# Minibinder mutations at the interface with a beta-hydroxyacyl-ACP dehydratase

The target was beta-hydroxyacyl-ACP dehydratase from Pseudoalteromonas.

Target sequence: MNFESFKFLQRIDVSDRQTKQLKSVIEIPNQSPILDEHFPGFAIVPGVLLIEMMAQSAGNLVLYKSDFSHMAILAAVSHSKFVNYVVPGDKLTCEVELLSFSRGFALCEAQIFKDNNMVASAELRMKVVDFFNEQVKSAVVSNFKAIANTLQPAL

Starting binder sequence: MTLKELVEEFIDALRNNKPKEELKEIAEKVIDKIEEEIKSGKLSPEALAAFSQFYRIIPVVFQ

The two are predicted to dock like this:
């Protein structure tokens, strides 16, 4: 099974000193194994995948904000809105803002755009957790740096 | 088993350094449960959190 299709984020742009915001670029493939194998017959990207794109973006913001000491997992979603359809081949940007970061939780507001028009939004409560092991930490941090290096010429 | 319970089984196997064949078997059960939940048209908040946790981890585990 090819698990590469579970990676949605292609590029990341984060603010340096004020690490409250992250922007990500997401490219929906014209032929996606995850859409073909797990969601066969869908002409539209399911809303649950749009939420996951927002959650992965928020998780990377928390990763960066914690100076790579912790990771984050989605604990709750509220105020979700799905305004327009997303289809294979679409290019999206996701914008995340950190609203609060305390007591093991990060509250984030996220929006997905297609051609500067919002297609989805949600409020995400992220639980800040330890990495499961050193291999996971190394891989998660390496993936972040690879994506950020693509967007920022002087890391 | 709920989606949350299956994802917890996967994470426990990962923490205990189980062979990748066992991890893959559990992962396929998680994927099947995800498809079932989506086809039913209902993803509870608990199921959605488990779904997201799995998607965050799976590409890292199997690179």
């Amino acid at each position: 099974m090819n698990f590469e299709s579970f990676k949605f984020l292609q590029r990341i742009d984060v603010s340096d000193r004020q690490t409250k915001q992250l922007k990500s670029v997401i490219e929906i493939p014209n032929q996606s194994p995850i859409l073909d194998e797990h969601f066969p017959g869908f002409a539209i990207v399911p809303g649950v995948l749009l939420i996951e794109m927002m959650a992965q973006s928020a998780g990377n913001l928390v990763l960066y904000k914690s100076d790579f000491s912790h990771m984050a997992i989605l604990a709750a979603v509220s105020h979700s809105k799905f305004v327009n359809y997303v289809v294979p081949g679409d290019k999206l940007t996701c914008e995340v803002e950190l609203l609060s970061f305390s007591r093991g939780f990060a509250l984030c507001e996220a929006q997905i755009f297609k051609d500067n028009n919002m297609v989805a939004s949600a409020e995400l409560r992220m639980k800040v957790v330890d990495f499961f092991n050193e291999q996971v930490k190394s891989a998660v941090v390496s993936n972040f740096k690879a994506i950020a290096n693509t967007l920022q010429p002087a890391l | 088993m709920t989606l949350k319970e299956l994802v917890e089984e996967f994470i426990d196997a990962l923490r205990n350094n189980k062979p990748k064949e066992e991890l893959k078997e559990i992962a396929e059960k998680v994927i099947d449960k995800i498809e079932e939940e989506i086809k039913s048209g209902k993803l509870s908040p608990e199921a959605l959190a488990a779904f997201s946790q799995f998607y965050r981890i799976i590409p890292v585990v199997f690179q």

All complexes described here were modeled, so the structures and binding outcomes are predictions rather than measurements.

## The binder's third helix and its neighbors

Q53K+Y55W was predicted to be neutral relative to the starting binder, which remained the template, the design on which further mutations were made. In the third helix, K53 kept the contact with target I73 and added F132. W55 retained the tyrosine's contacts with target F6, F8, I34, L49 and E52, reached F39 and hydrogen-bonded to the F6 backbone. These additions brought no net gain.

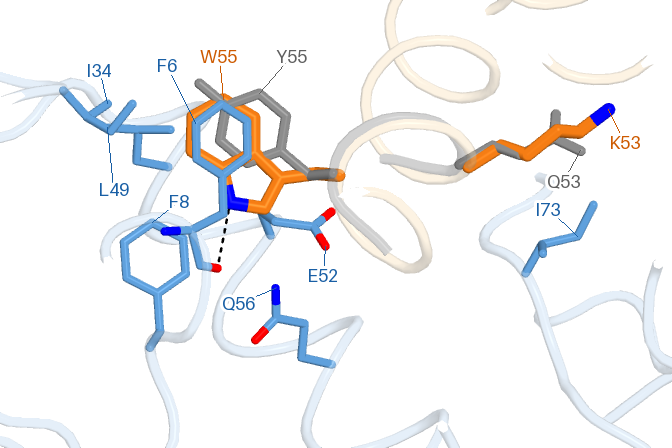
Q53K+Y55W near target F6, F8, E52 and I73, with old side chains in gray, new ones in orange and target residues in blue. Here and below, any dashes link polar atoms that lie close in one sampled model; the description keeps to bonds found in a majority of the models.

E35D, in the second helix, was also predicted to be neutral. The shorter acid still rested against target H38 but lost its hydrogen bond to it, suggesting that this bond contributed little.

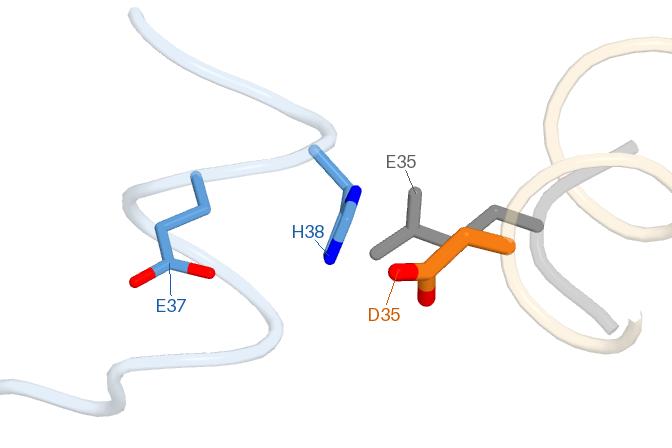
E35D beside target E37 and H38.

For L14I+Q53W, no change in binding was expected. In the first helix, L14 had packed against target V136, which isoleucine only grazed. W53 spread beyond target I73 to M71 and F132, so a gain at one site may have offset a loss at the other.

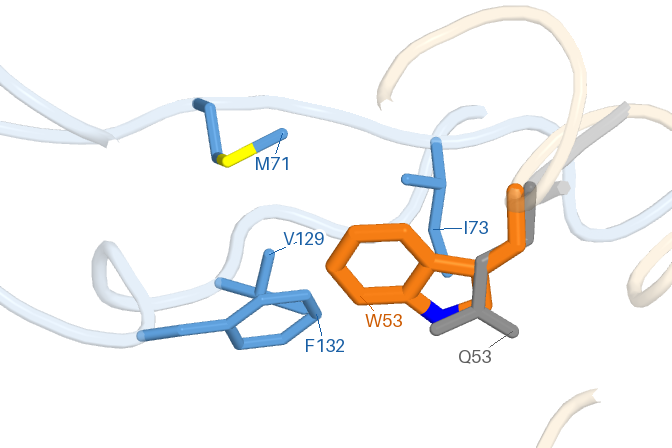
Q53W with target M71, I73 and F132.

The L48A design was expected to be a weaker binder. This third-helix leucine had lain against target I51 and V77, and with alanine the complex could not be modeled reliably. A methyl group was probably too small to cover those nonpolar residues.

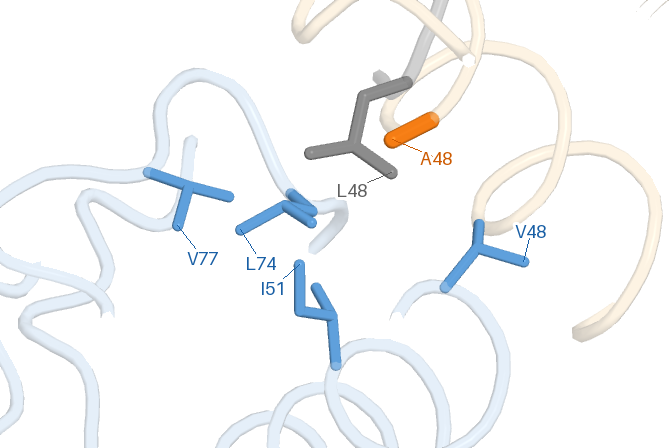
L48A near target V48, I51 and V77.

Q53A+R56M came out neutral in the predictions. A53 still touched target I73. R56 had only skimmed the target, whereas M56 lay against its A55, Q56, I73 and M126 and made a backbone hydrogen bond to E52. Position 53 had now accepted charged, aromatic and small residues, though always alongside another mutation.

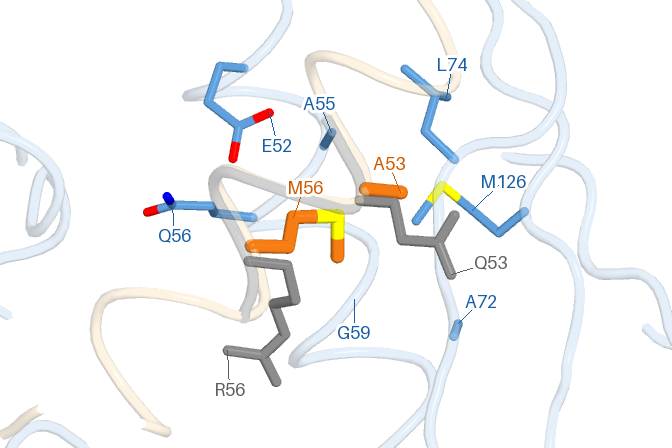
Q53A+R56M with target E52, A55, Q56 and M126.

## Around target H38, F132 and N133

K39R+I57L was predicted to be beneficial and became the template. At the end of the second helix, K39 had lacked a stable partner, while arginine hydrogen-bonded to the backbone of target H38. In the third helix, L57 met target F132 as isoleucine had. Binder E28, I34 and I38 also gained contacts with target M1, I34 and P46, respectively. Neither mutation could be credited alone.

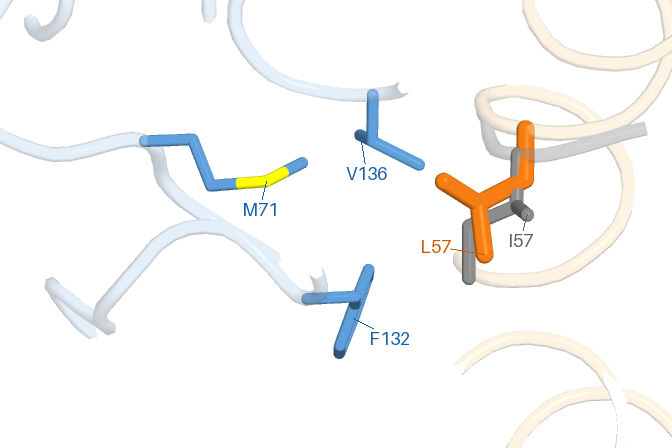
I57L beside target M71, F132 and V136.

The prediction for N17E was neutral, and it was not kept. This loop asparagine had only brushed target N133, and glutamate found no lasting contact, as would fit a position facing mostly solvent.

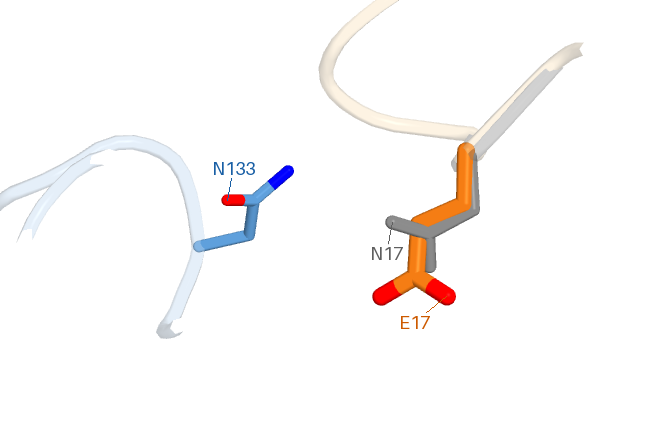
N17E near target N133.

## The third helix facing target V48, L49 and E52

With F51M, the design was expected to be a much stronger binder, and it became the template. The phenylalanine had pressed against target V48, L49 and E52, while methionine only lightly touched V48 and E52. Binder A27 and I31 gained packing on target F3, and I38 on L49, although binder I34 and L48 lost contacts. The rigid ring may have kept the helices from settling, which a slimmer, flexible nonpolar chain allowed.

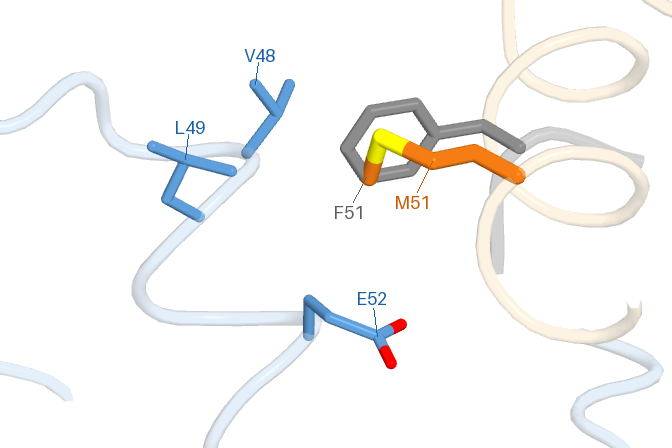
F51M facing target V48, L49 and E52.

M51E+Q53Y was predicted to be strongly deleterious. No dependable model of the complex emerged, so the new contacts were unknown. Since position 53 had tolerated varied residues, the likelier cause was E51, which would put a negative charge beside target V48 and the acidic E52. The pairing left this unproven.

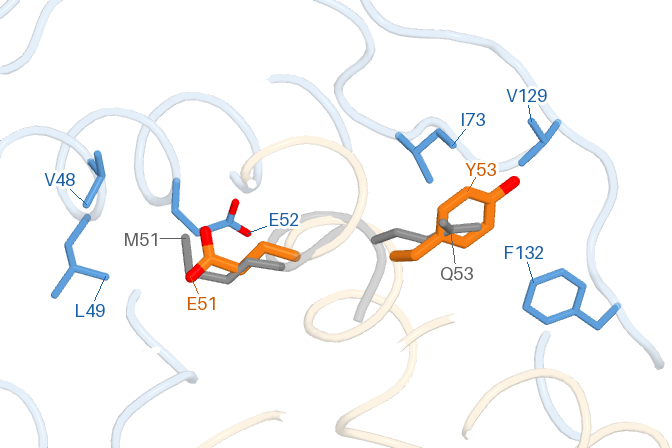
M51E+Q53Y with target V48, L49, E52 and I73.

A much weaker binder was expected from S52E+I58V, again without a reliable bound structure. S52 had hydrogen-bonded to target E52 and touched L74, and I58 had packed on target F3. Glutamate could have crowded the site and repelled the target's acid, while valine may have fallen short of F3. Either or both could explain the loss.

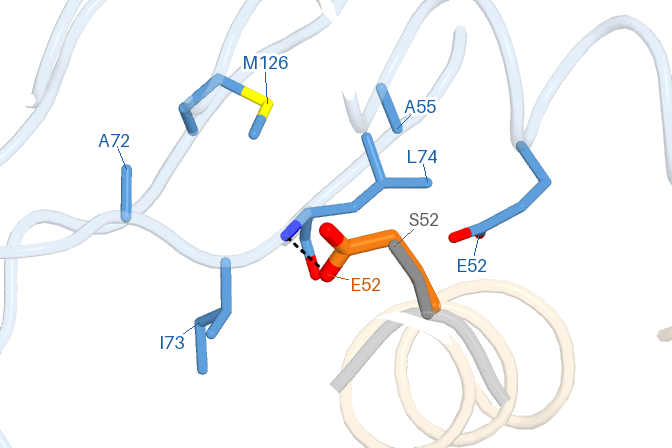
S52E near target E52, I73 and L74.

R15Q+M51F was predicted to be highly deleterious. In the first helix, glutamine kept little of the arginine's packing on target F132. F51 recovered its contacts with target V48, L49 and E52, while binder A27 lost target F3 and I38 lost L49. This undid gains seen with F51M and pointed to the returning ring, though R15Q may have contributed.

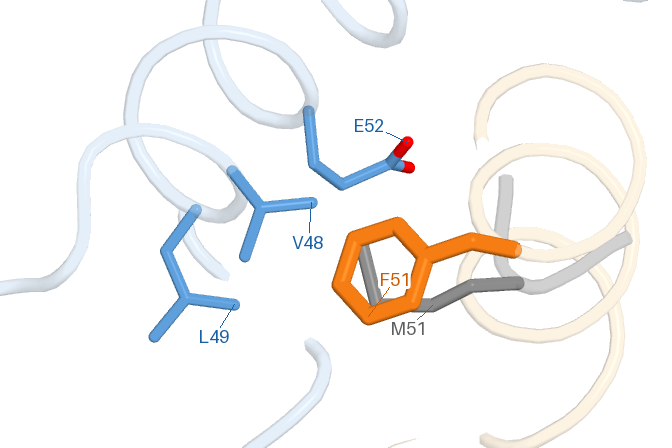
M51F beside target V48, L49 and E52.

## The edges of the interface

On its own, L14E gave what was expected to be a weaker binder. Leucine had made light contact with target N133 and V136, and glutamate instead hydrogen-bonded to N133. Binder A27, I38 and V60 lost contacts too. The new bond apparently could not make up for placing a charge at a nonpolar position.

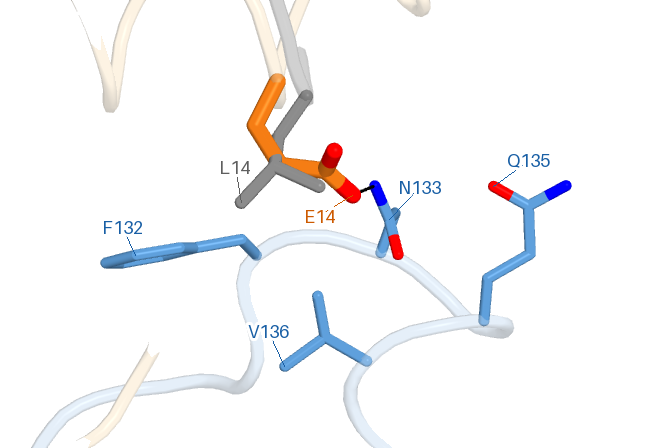
L14E with target F132, N133 and V136.

The E28F+P59L pair was predicted to be strongly deleterious. In the second helix, F28 kept the contact with target M1 and added F3. Late in the third helix, P59 had rested on target A139 and N143, but leucine lay against F6 and K7, and neighboring V60 lost target Q135 and V136. The end of the helix may have shifted, although the two mutations were not separated.

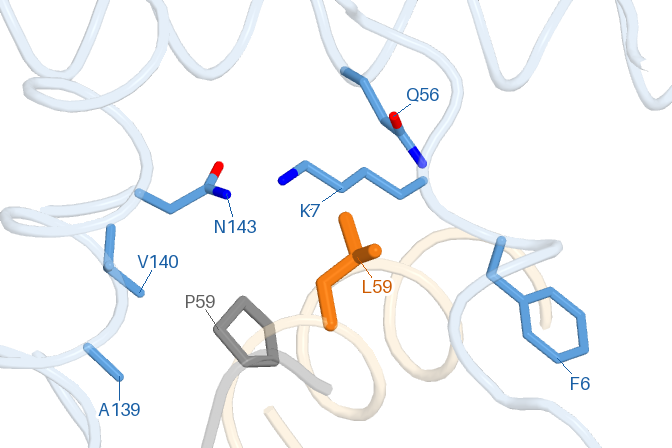
P59L among target F6, K7, A139 and N143.

Reversing a charge with R39E was predicted to be neutral. In this template, arginine only grazed target E37 and H38, as did glutamate. The earlier hydrogen bond from R39 therefore seemed dispensable, at least once M51 was present.

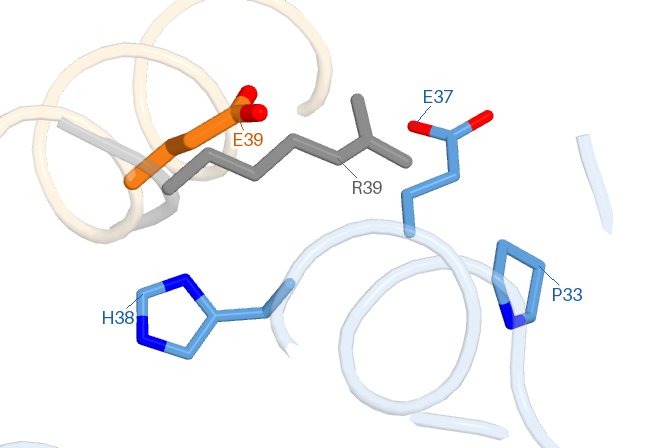
R39E near target E37 and H38.

## Packing on target F3 and V48

I58L was predicted to be beneficial and was carried into the template. Both isomers packed on target F3, but with leucine, binder E28 also reached F3, and F62 gained target E4 and N143, while V60 lost Q135. Leucine branches farther from the backbone and favors helices, which may have seated the binder's C-terminal end better.

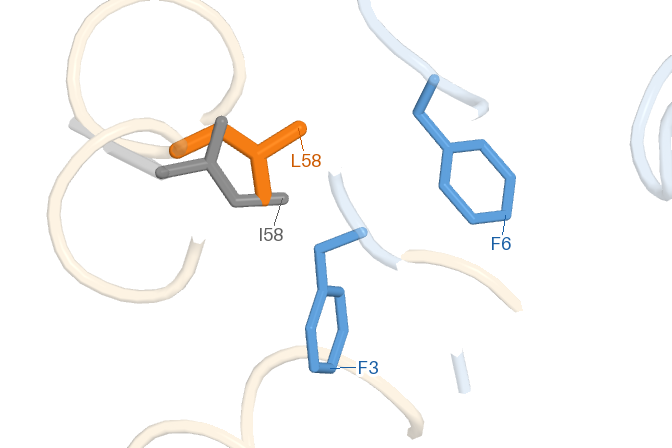
I58L beside target F3 and F6.

The I38M design was expected to be a weaker binder. In the second helix, methionine kept the isoleucine's contacts with target P46, V48 and L49 and added I34, so the contacts did not explain the decline. A compact, branched side chain may fit this patch with less loss of flexibility.

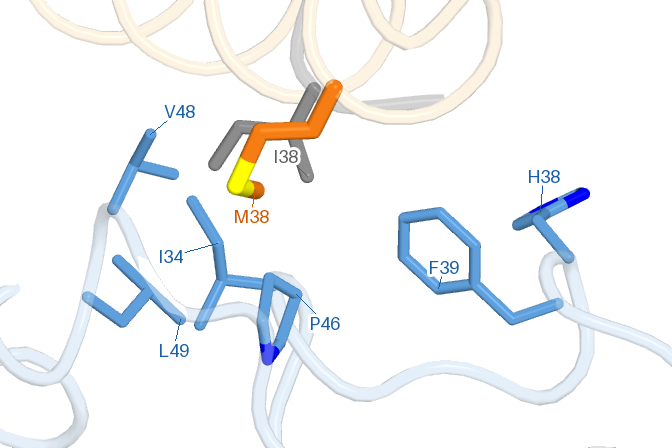
I38M with target I34, P46, V48 and L49.

N17E+L43M was expected to be a stronger binder and became the template. E17 stayed at the fringe of target N133, and M43, in the loop before the third helix, packed on target V48 as leucine had. Binder L48 and M51 gained packing on target I51 and V48, respectively, and R56 hydrogen-bonded to the target's Q56 backbone, while Y55 lost F6. L43M was the likelier contributor, since N17E alone had been neutral, albeit on an earlier template.

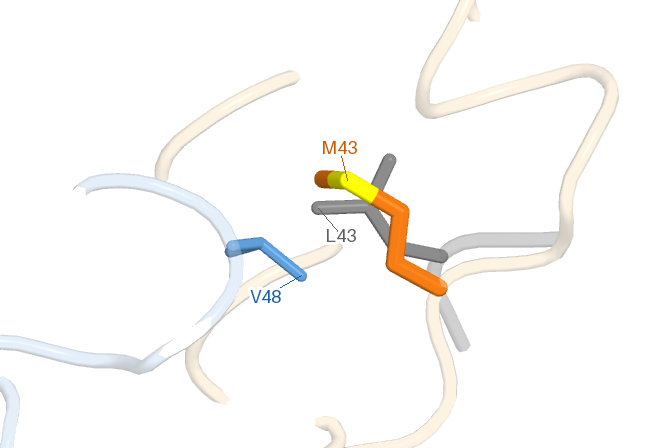
L43M next to target V48.

## The whole interface

The best design carried N17E, K39R, L43M, F51M, I57L and I58L. Its interface was modeled with confidence, and it was expected to be a much stronger binder than the starting sequence.

Best binder sequence: MTLKELVEEFIDALRNEKPKEELKEIAEKVIDKIEEEIRSGKMSPEALAAMSQFYRLLPVVFQ

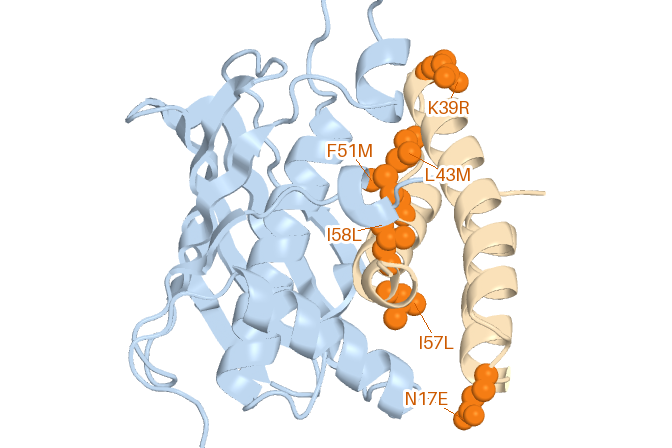
The complete complex, with the target in pale blue, the binder in pale orange and the side chains that differ from the start as orange spheres.

## What this target wants from a binder

The predictions favored nonpolar side chains of suitable shape on three target patches. Around target V48, L49 and I51, they favored binder I38, L48 and especially M51, probably helped by M43. Target F3 was covered by a cluster including binder A27, I31, F62 and L58, where leucine outperformed isoleucine. Target F132 and V136 were met by binder I11, L14, R15, L57 and V60. Between these patches, the small polar S52 hydrogen-bonded to target E52, and Y55 packed on F8 and E52. Binder positions 17, 35, 39 and 53 appeared more permissive.

The predictions disfavored alanine at binder position 48, methionine at 38, glutamate at 14 and phenylalanine at 51. Glutamate at 51 or 52, near target E52, and replacement of P59 also looked risky, though these were seen only in pairs. Added contacts or hydrogen bonds did not reliably improve predicted binding, and the largest gain came from a side chain that touched the target less than the one it replaced.